Designing a minibinder against a bacterial anti-sigma factor antagonist

The target is an anti-sigma factor antagonist, or possibly one domain of it, from an unclassified bacterium. The site combines helices and loops, with both nonpolar and charged side chains.

Target sequence: MEFKLEERSQGDVVVLDVRGNLDVQSAPTLKVRLDSLVNFGHQKIVLNLSDVGFIDSTGVGSLIYAQKIINPIKGGLRIIGITPRNLNVFSVMNLTDVFSIMKTEEAAVGSFHRDDSTVH

Starting binder, 77 residues: NLVRERDGKMEVIIPDELIDRFSEKMPDPVRELVEGEVDELPDGLIIFFEEDENGEDQLVVRGDMTEEEAEELLDSL

The predicted pose of the binder on its target:
Amino acid sequence: MEFKLEERSQGDVVVLDVRGNLDVQSAPTLKVRLDSLVNFGHQKIVLNLSDVGFIDSTGVGSLIYAQKIINPIKGGLRIIGITPRNLNVFSVMNLTDVFSIMKTEEAAVGSFHRDDSTVH
Amino acid sequence: NLVRERDGKMEVIIPDELIDRFSEKMPDPVRELVEGEVDELPDGLIIFFEEDENGEDQLVVRGDMTEEEAEELLDSL
Repeated sequence: MEFKLEERSQGDVVVLDVRGNLDVQSAPTLKVRLDSLVNFGHQKIVLNLSDVGFIDSTGVGSLIYAQKIINPIKGGLRIIGITPRNLNVFSVMNLTDVFSIMKTEEAAVGSFHRDDSTVH
Repeated sequence: NLVRERDGKMEVIIPDELIDRFSEKMPDPVRELVEGEVDELPDGLIIFFEEDENGEDQLVVRGDMTEEEAEELLDSL
């Protein structure tokens, strides 16, 4: 299956649907897309991994890169849809606590808007 | 056999009961990945899970190593 990235918008949140394998072959494509999103000013990104059938430690490295570049002070990355097999790669690498992994797209998007909806 | 060659690289299959010990013995690659801006683990190691012949997930370590080094990795656990 060809590696594909599709963008969706939920207000000021970008949801990036990832399909295929996340490995040494595809990691550069993901990094380039994330660089582009950040350069255009996006600070709230949800990565939907529900159609990622395979991830290795190189693929997880690209997610570490994403964590570093997307609004690093407040934390602008959320991950949804990760399979139990793929989550095990994170666990073996001792990285489960590094990422904001959430159960649903609604929860991920909502986690950004709590602060935005606060009256100042 | 827990040591094999695939596509010109050695692979070590880590038995389920040894996964925690493998995780404990990994270098601190998160710090190096984050600070060094690299795309892969130090020493060129790649880890992933795949289905075995029975459909069950197994942890695989793949990298540039000799068969002897692969066997030593497994014996160290």

The binder's first helix lies against target I64, K68 and V92 through L95. Its third strand runs past target F54, D56 and S57 toward R85, N88 and V89. All structures and binding outcomes here are computed, not measured. Each step makes one replacement in the best design so far, called the template.

1. F48→L is a probable impairment to binding. In the binder's third strand, F48 rests against target F54 and D56. Leucine keeps the D56 contact but loses F54, and a new contact between binder P29 and target N94 apparently does not compensate. The template keeps F48.

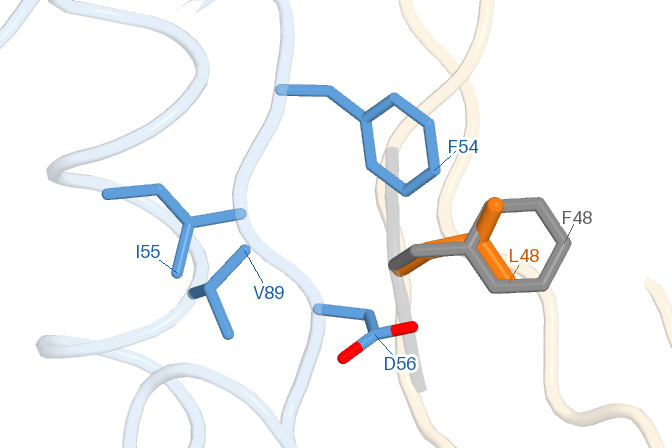
F48→L beside target F54, I55, D56 and V89, with the old side chain gray, the new one orange and target residues blue. Here and below, any dashes link polar atoms that lie close in one sampled model; a bond that most other predictions lack is treated as absent in the text.

2. The D57→E variant is predicted to associate less readily than the template. This fourth-strand residue lies against target R85 and forms a salt bridge with it whichever acid is present, so the contacts do not explain the drop. D57 stays.

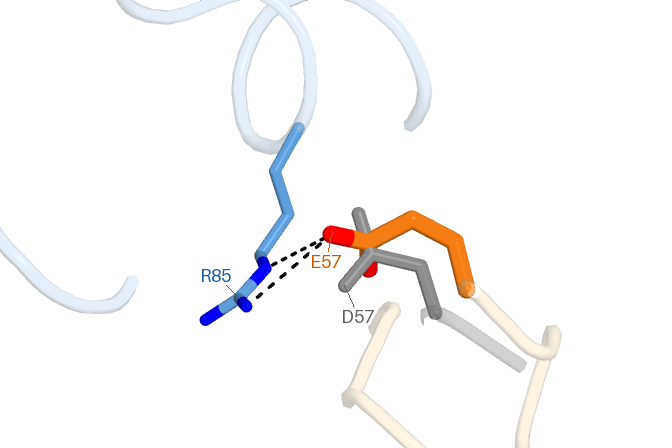
D57→E beside target R85.

3. The short version for N1→S: likely better binding. Neither residue makes steady contact with the target from the binder's N-terminal loop. Elsewhere, binder P29 now meets target N94 and L95, and binder L33 meets target V98, so any benefit is presumably indirect. S1 enters the template.

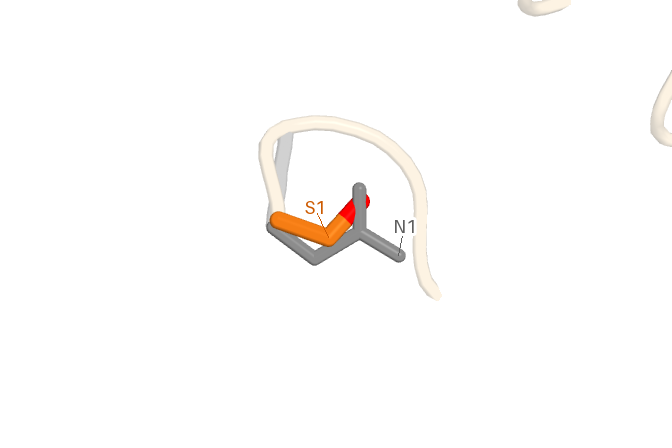
N1→S, with no target residue near enough to draw.

4. With E40→F, predicted binding improves. The glutamate in this binder loop has no steady partner, whereas phenylalanine settles against target I64, M93 and L95. Covering that nonpolar patch may outweigh the loss of the salt bridge between binder D39 and target K31, though simply removing the glutamate could also help. F40 is carried forward.

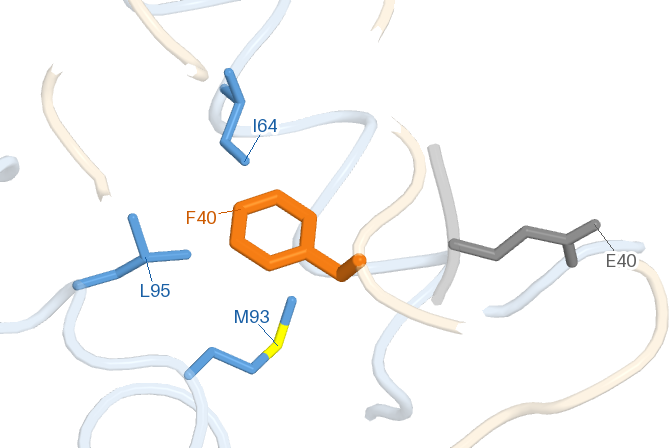
E40→F near target I64, M93 and L95, with the old binder laid onto the new pose.

5. F49→N is a probable impairment, and a large one. On the third strand, F49 spans target R85, N88, V89 and V92. Asparagine reaches only R85, hydrogen bonding to its backbone, and binder I47 also loses target M93. The polar bond seems a poor trade for the ring's broad packing, so F49 stays.

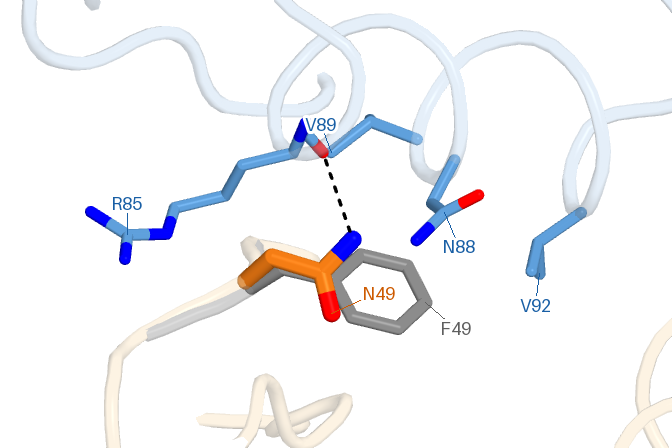
F49→N beside target R85, N88, V89 and V92.

6. The F48→Y variant is expected to associate about as readily as the template. Tyrosine lies against target F54 and D56 just as phenylalanine does, suggesting that the shared aromatic ring does the work and the hydroxyl adds little. The template is unchanged.

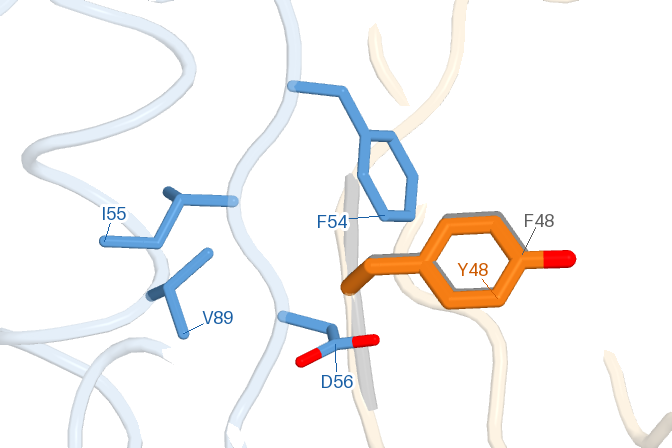
F48→Y beside target F54, I55, D56 and V89.

7. For F22→T, the likely result is much worse binding. F22, in the binder's first helix, leans on target V92. With the smaller, more polar threonine, the complex has no reliable predicted arrangement, so there are no new contacts to read. Lost nonpolar packing or a less stable helix could be responsible. F22 stays.

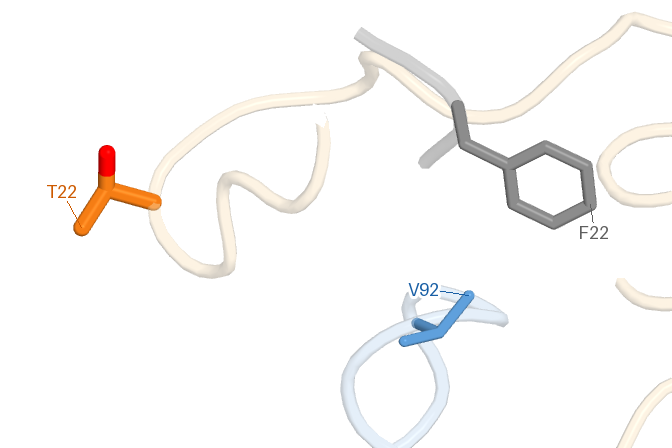
F22→T near target V92, with the variant laid onto the template's pose.

8. With F49→W, predicted binding deteriorates sharply. The variant cannot be placed on the target with confidence. One inference is that the space among target R85, N88, V89 and V92 fits phenylalanine but not the larger double ring. The template keeps F49.

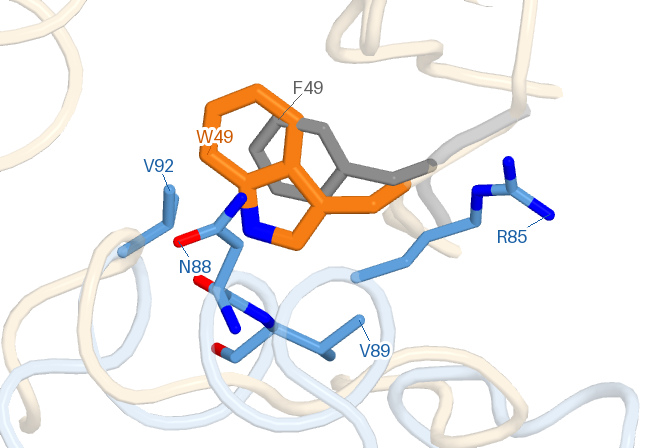
F49→W near target R85, N88, V89 and V92, with the variant laid onto the template's pose.

9. I47→H probably impairs binding severely. This third-strand isoleucine hydrogen bonds through its backbone to target S57 and nestles against S57, V92 and M93. Histidine preserves all but the V92 contact, while binder L33 picks up target Q67. A polar ring probably suits these nonpolar neighbours poorly, even with the backbone bonds intact. I47 stays.

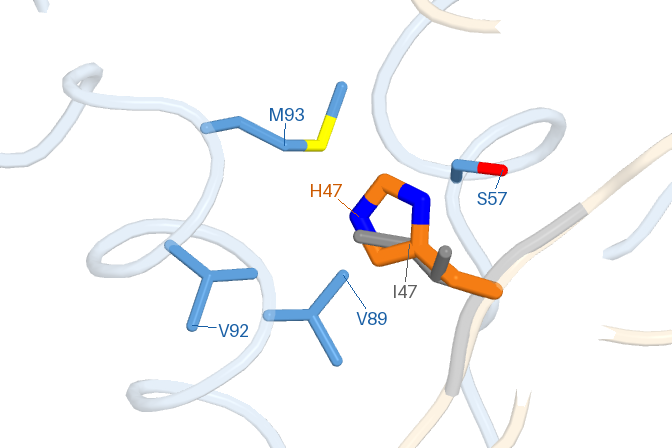
I47→H beside target S57, V89, V92 and M93.

10. The E51→H variant is predicted to associate less readily. On the third strand, E51 sits against target R85 in a salt bridge. Histidine offers a hydrogen bond instead, and binder L33 gains contact with target K68. The lost charge pair is a tempting explanation, but this replacement alone cannot establish it. E51 stays.

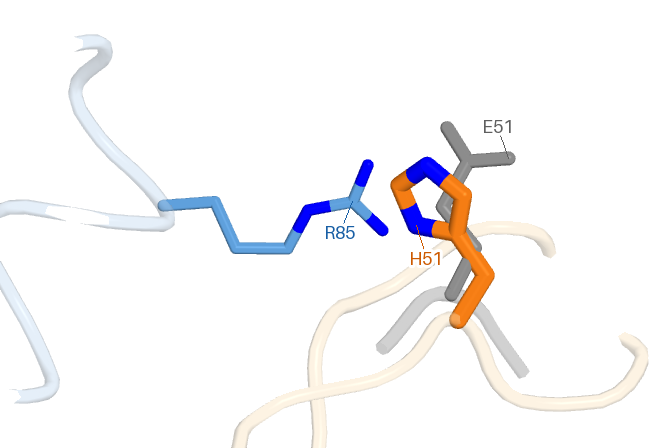
E51→H beside target R85.

11. The short version for F48→L, retried with S1 and F40 in place: likely much worse binding. This time leucine retains both target F54 and D56, and binder L33 gains target Q67. Losing F54, as in step 1, therefore cannot be the whole explanation; a flat ring may simply fit better than a branched chain. F48 stays.

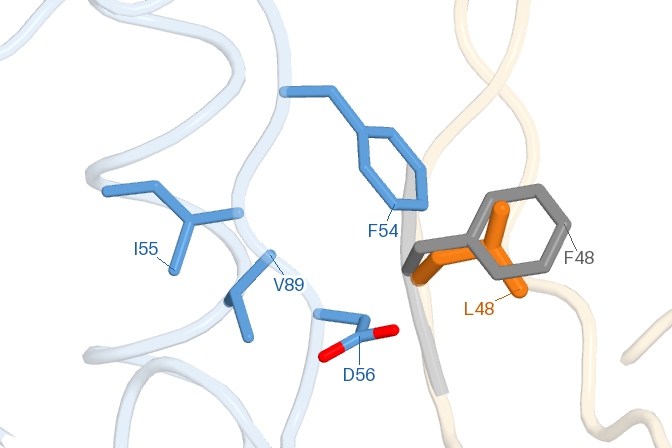
F48→L in the updated template, beside target F54, I55, D56 and V89.

12. With F48→M, predicted binding deteriorates. Methionine still touches target F54 and D56, and binder L33 adds target K68. A flexible nonpolar chain thus reaches the same neighbours, but apparently cannot stand in for an aromatic face. The template is unchanged.

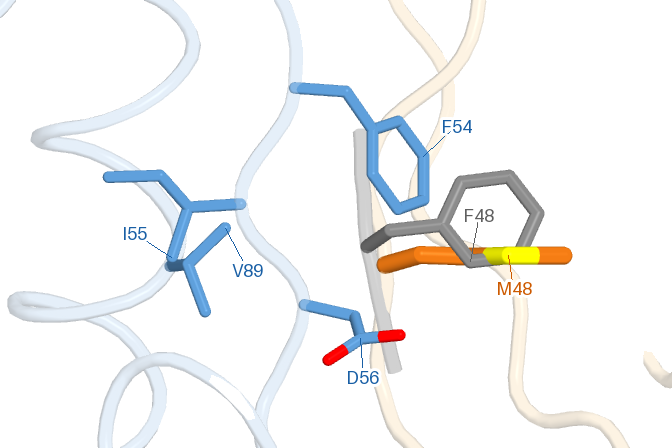
F48→M beside target F54, I55, D56 and V89.

13. F40→P is a probable wash. Proline in this loop keeps target M93 but gives up I64 and L95, while binder L33 gains target Q67. The ring's wider coverage seems dispensable, so the gain in step 4 may owe more to removing glutamate or to touching M93. The template keeps F40.

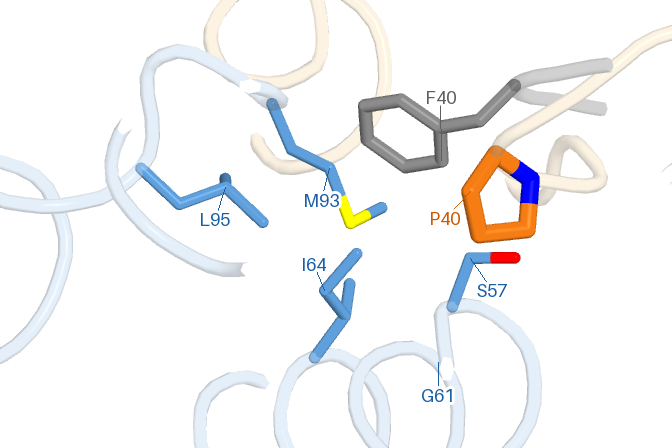
F40→P near target S57, G61, I64, M93 and L95.

14. The P27→R variant is predicted to associate more readily than the template. In the first helix, proline only grazes target M93, and arginine only grazes N94. The larger shifts are elsewhere: binder V30 gains target M93 and L95, and the binder's V34 backbone hydrogen bonds to target K68. Meanwhile, binder M26 loses target M93, and binder I47 loses target V92 and M93. Removing proline may let the helix settle differently. R27 joins the template.

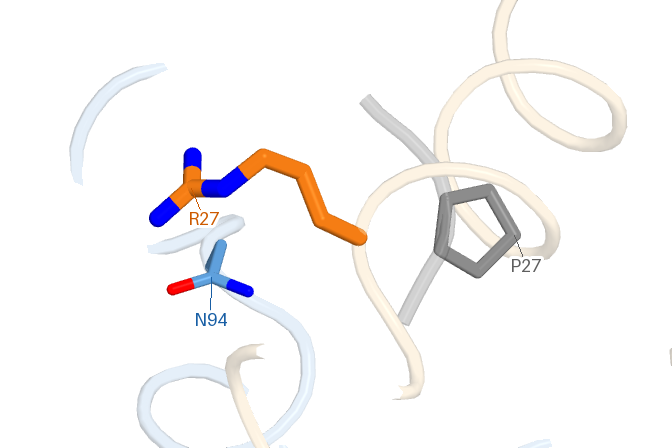
P27→R near target N94.

15. For F48→D, the likely result is much worse binding. Aspartate loses target F54 and remains against target D56, bringing two negative charges together. Repulsion plausibly adds to the cost of losing the ring. F48 stays.

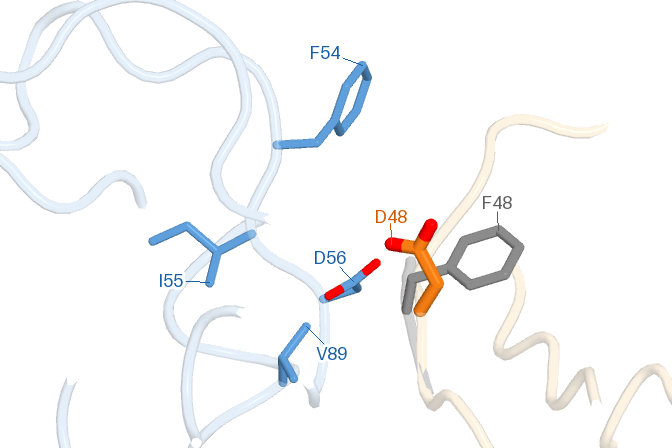
F48→D beside target F54, I55, D56 and V89.

16. With E51→R, predicted binding persists about unchanged. The salt bridge and packing with target R85 disappear, leaving two positive charges close together. The contacts do not explain why this is tolerated when histidine, on an earlier template, is not, but the salt bridge looks nonessential here. The template keeps E51.

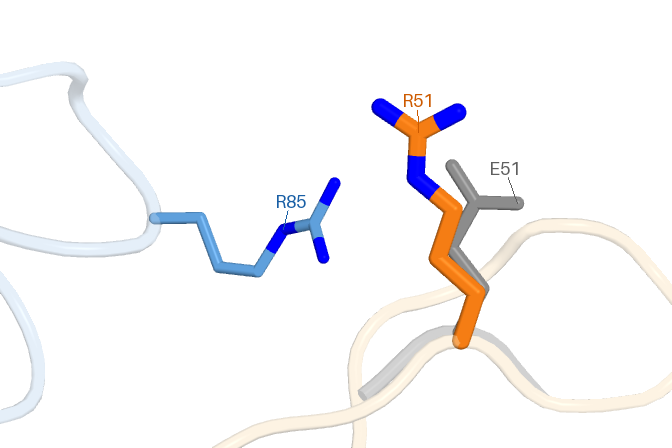
E51→R beside target R85.

17. F49→D is a probable impairment. Aspartate touches target R85 and hydrogen bonds to N88, but gives up V89 and V92, and binder D57 loses its packing against target R85. As with asparagine, a polar contact apparently cannot make up for uncovering the two valines. F49 stays.

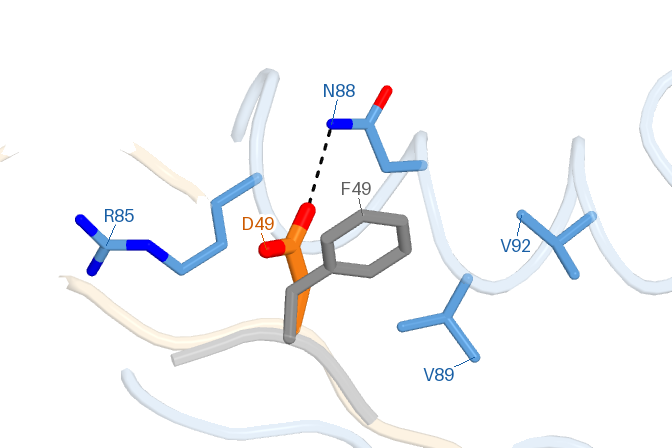
F49→D beside target R85, N88, V89 and V92.

The best design overall is N1→S + E40→F + P27→R. It is predicted to bind far better than the starting design, and its interface is modelled with confidence.

Final sequence: SLVRERDGKMEVIIPDELIDRFSEKMRDPVRELVEGEVDFLPDGLIIFFEEDENGEDQLVVRGDMTEEEAEELLDSL

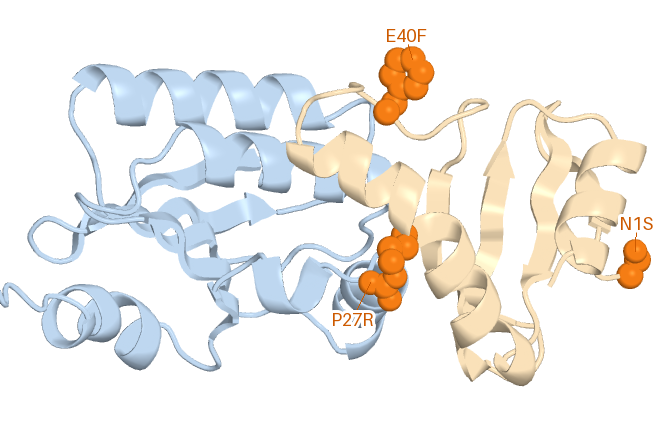
The whole final complex, with the target pale blue, the binder pale orange and the side chains from N1→S + E40→F + P27→R as orange spheres.

So what does this target want? The predictions favor a well-fitted, nonpolar third strand in the binder. That means isoleucine over histidine at 47, with its backbone bonded to target S57; phenylalanine or tyrosine at 48, against target F54 and D56; and phenylalanine at 49, across target R85, N88, V89 and V92. In the first helix they favor F22 against target V92. Binder S23, V30, L33, V34, I46 and L59 also contact the target in the final model, but their preferences are untested.

Near target R85, the predictions prefer aspartate to glutamate at binder position 57 and accept glutamate or arginine at 51. The gains come from outside the main contacts: serine at 1, arginine at 27 and phenylalanine at 40. Proline does about as well at 40, and F40 is not among the final model's steady contacts, so all three may act indirectly.

In the binder, the predictions argue against leucine, methionine or aspartate at 48, small polar residues or bulky tryptophan at 49, threonine at 22, and histidine at 47 or 51. Above all, they favor keeping snug nonpolar packing over trading it for a new hydrogen bond.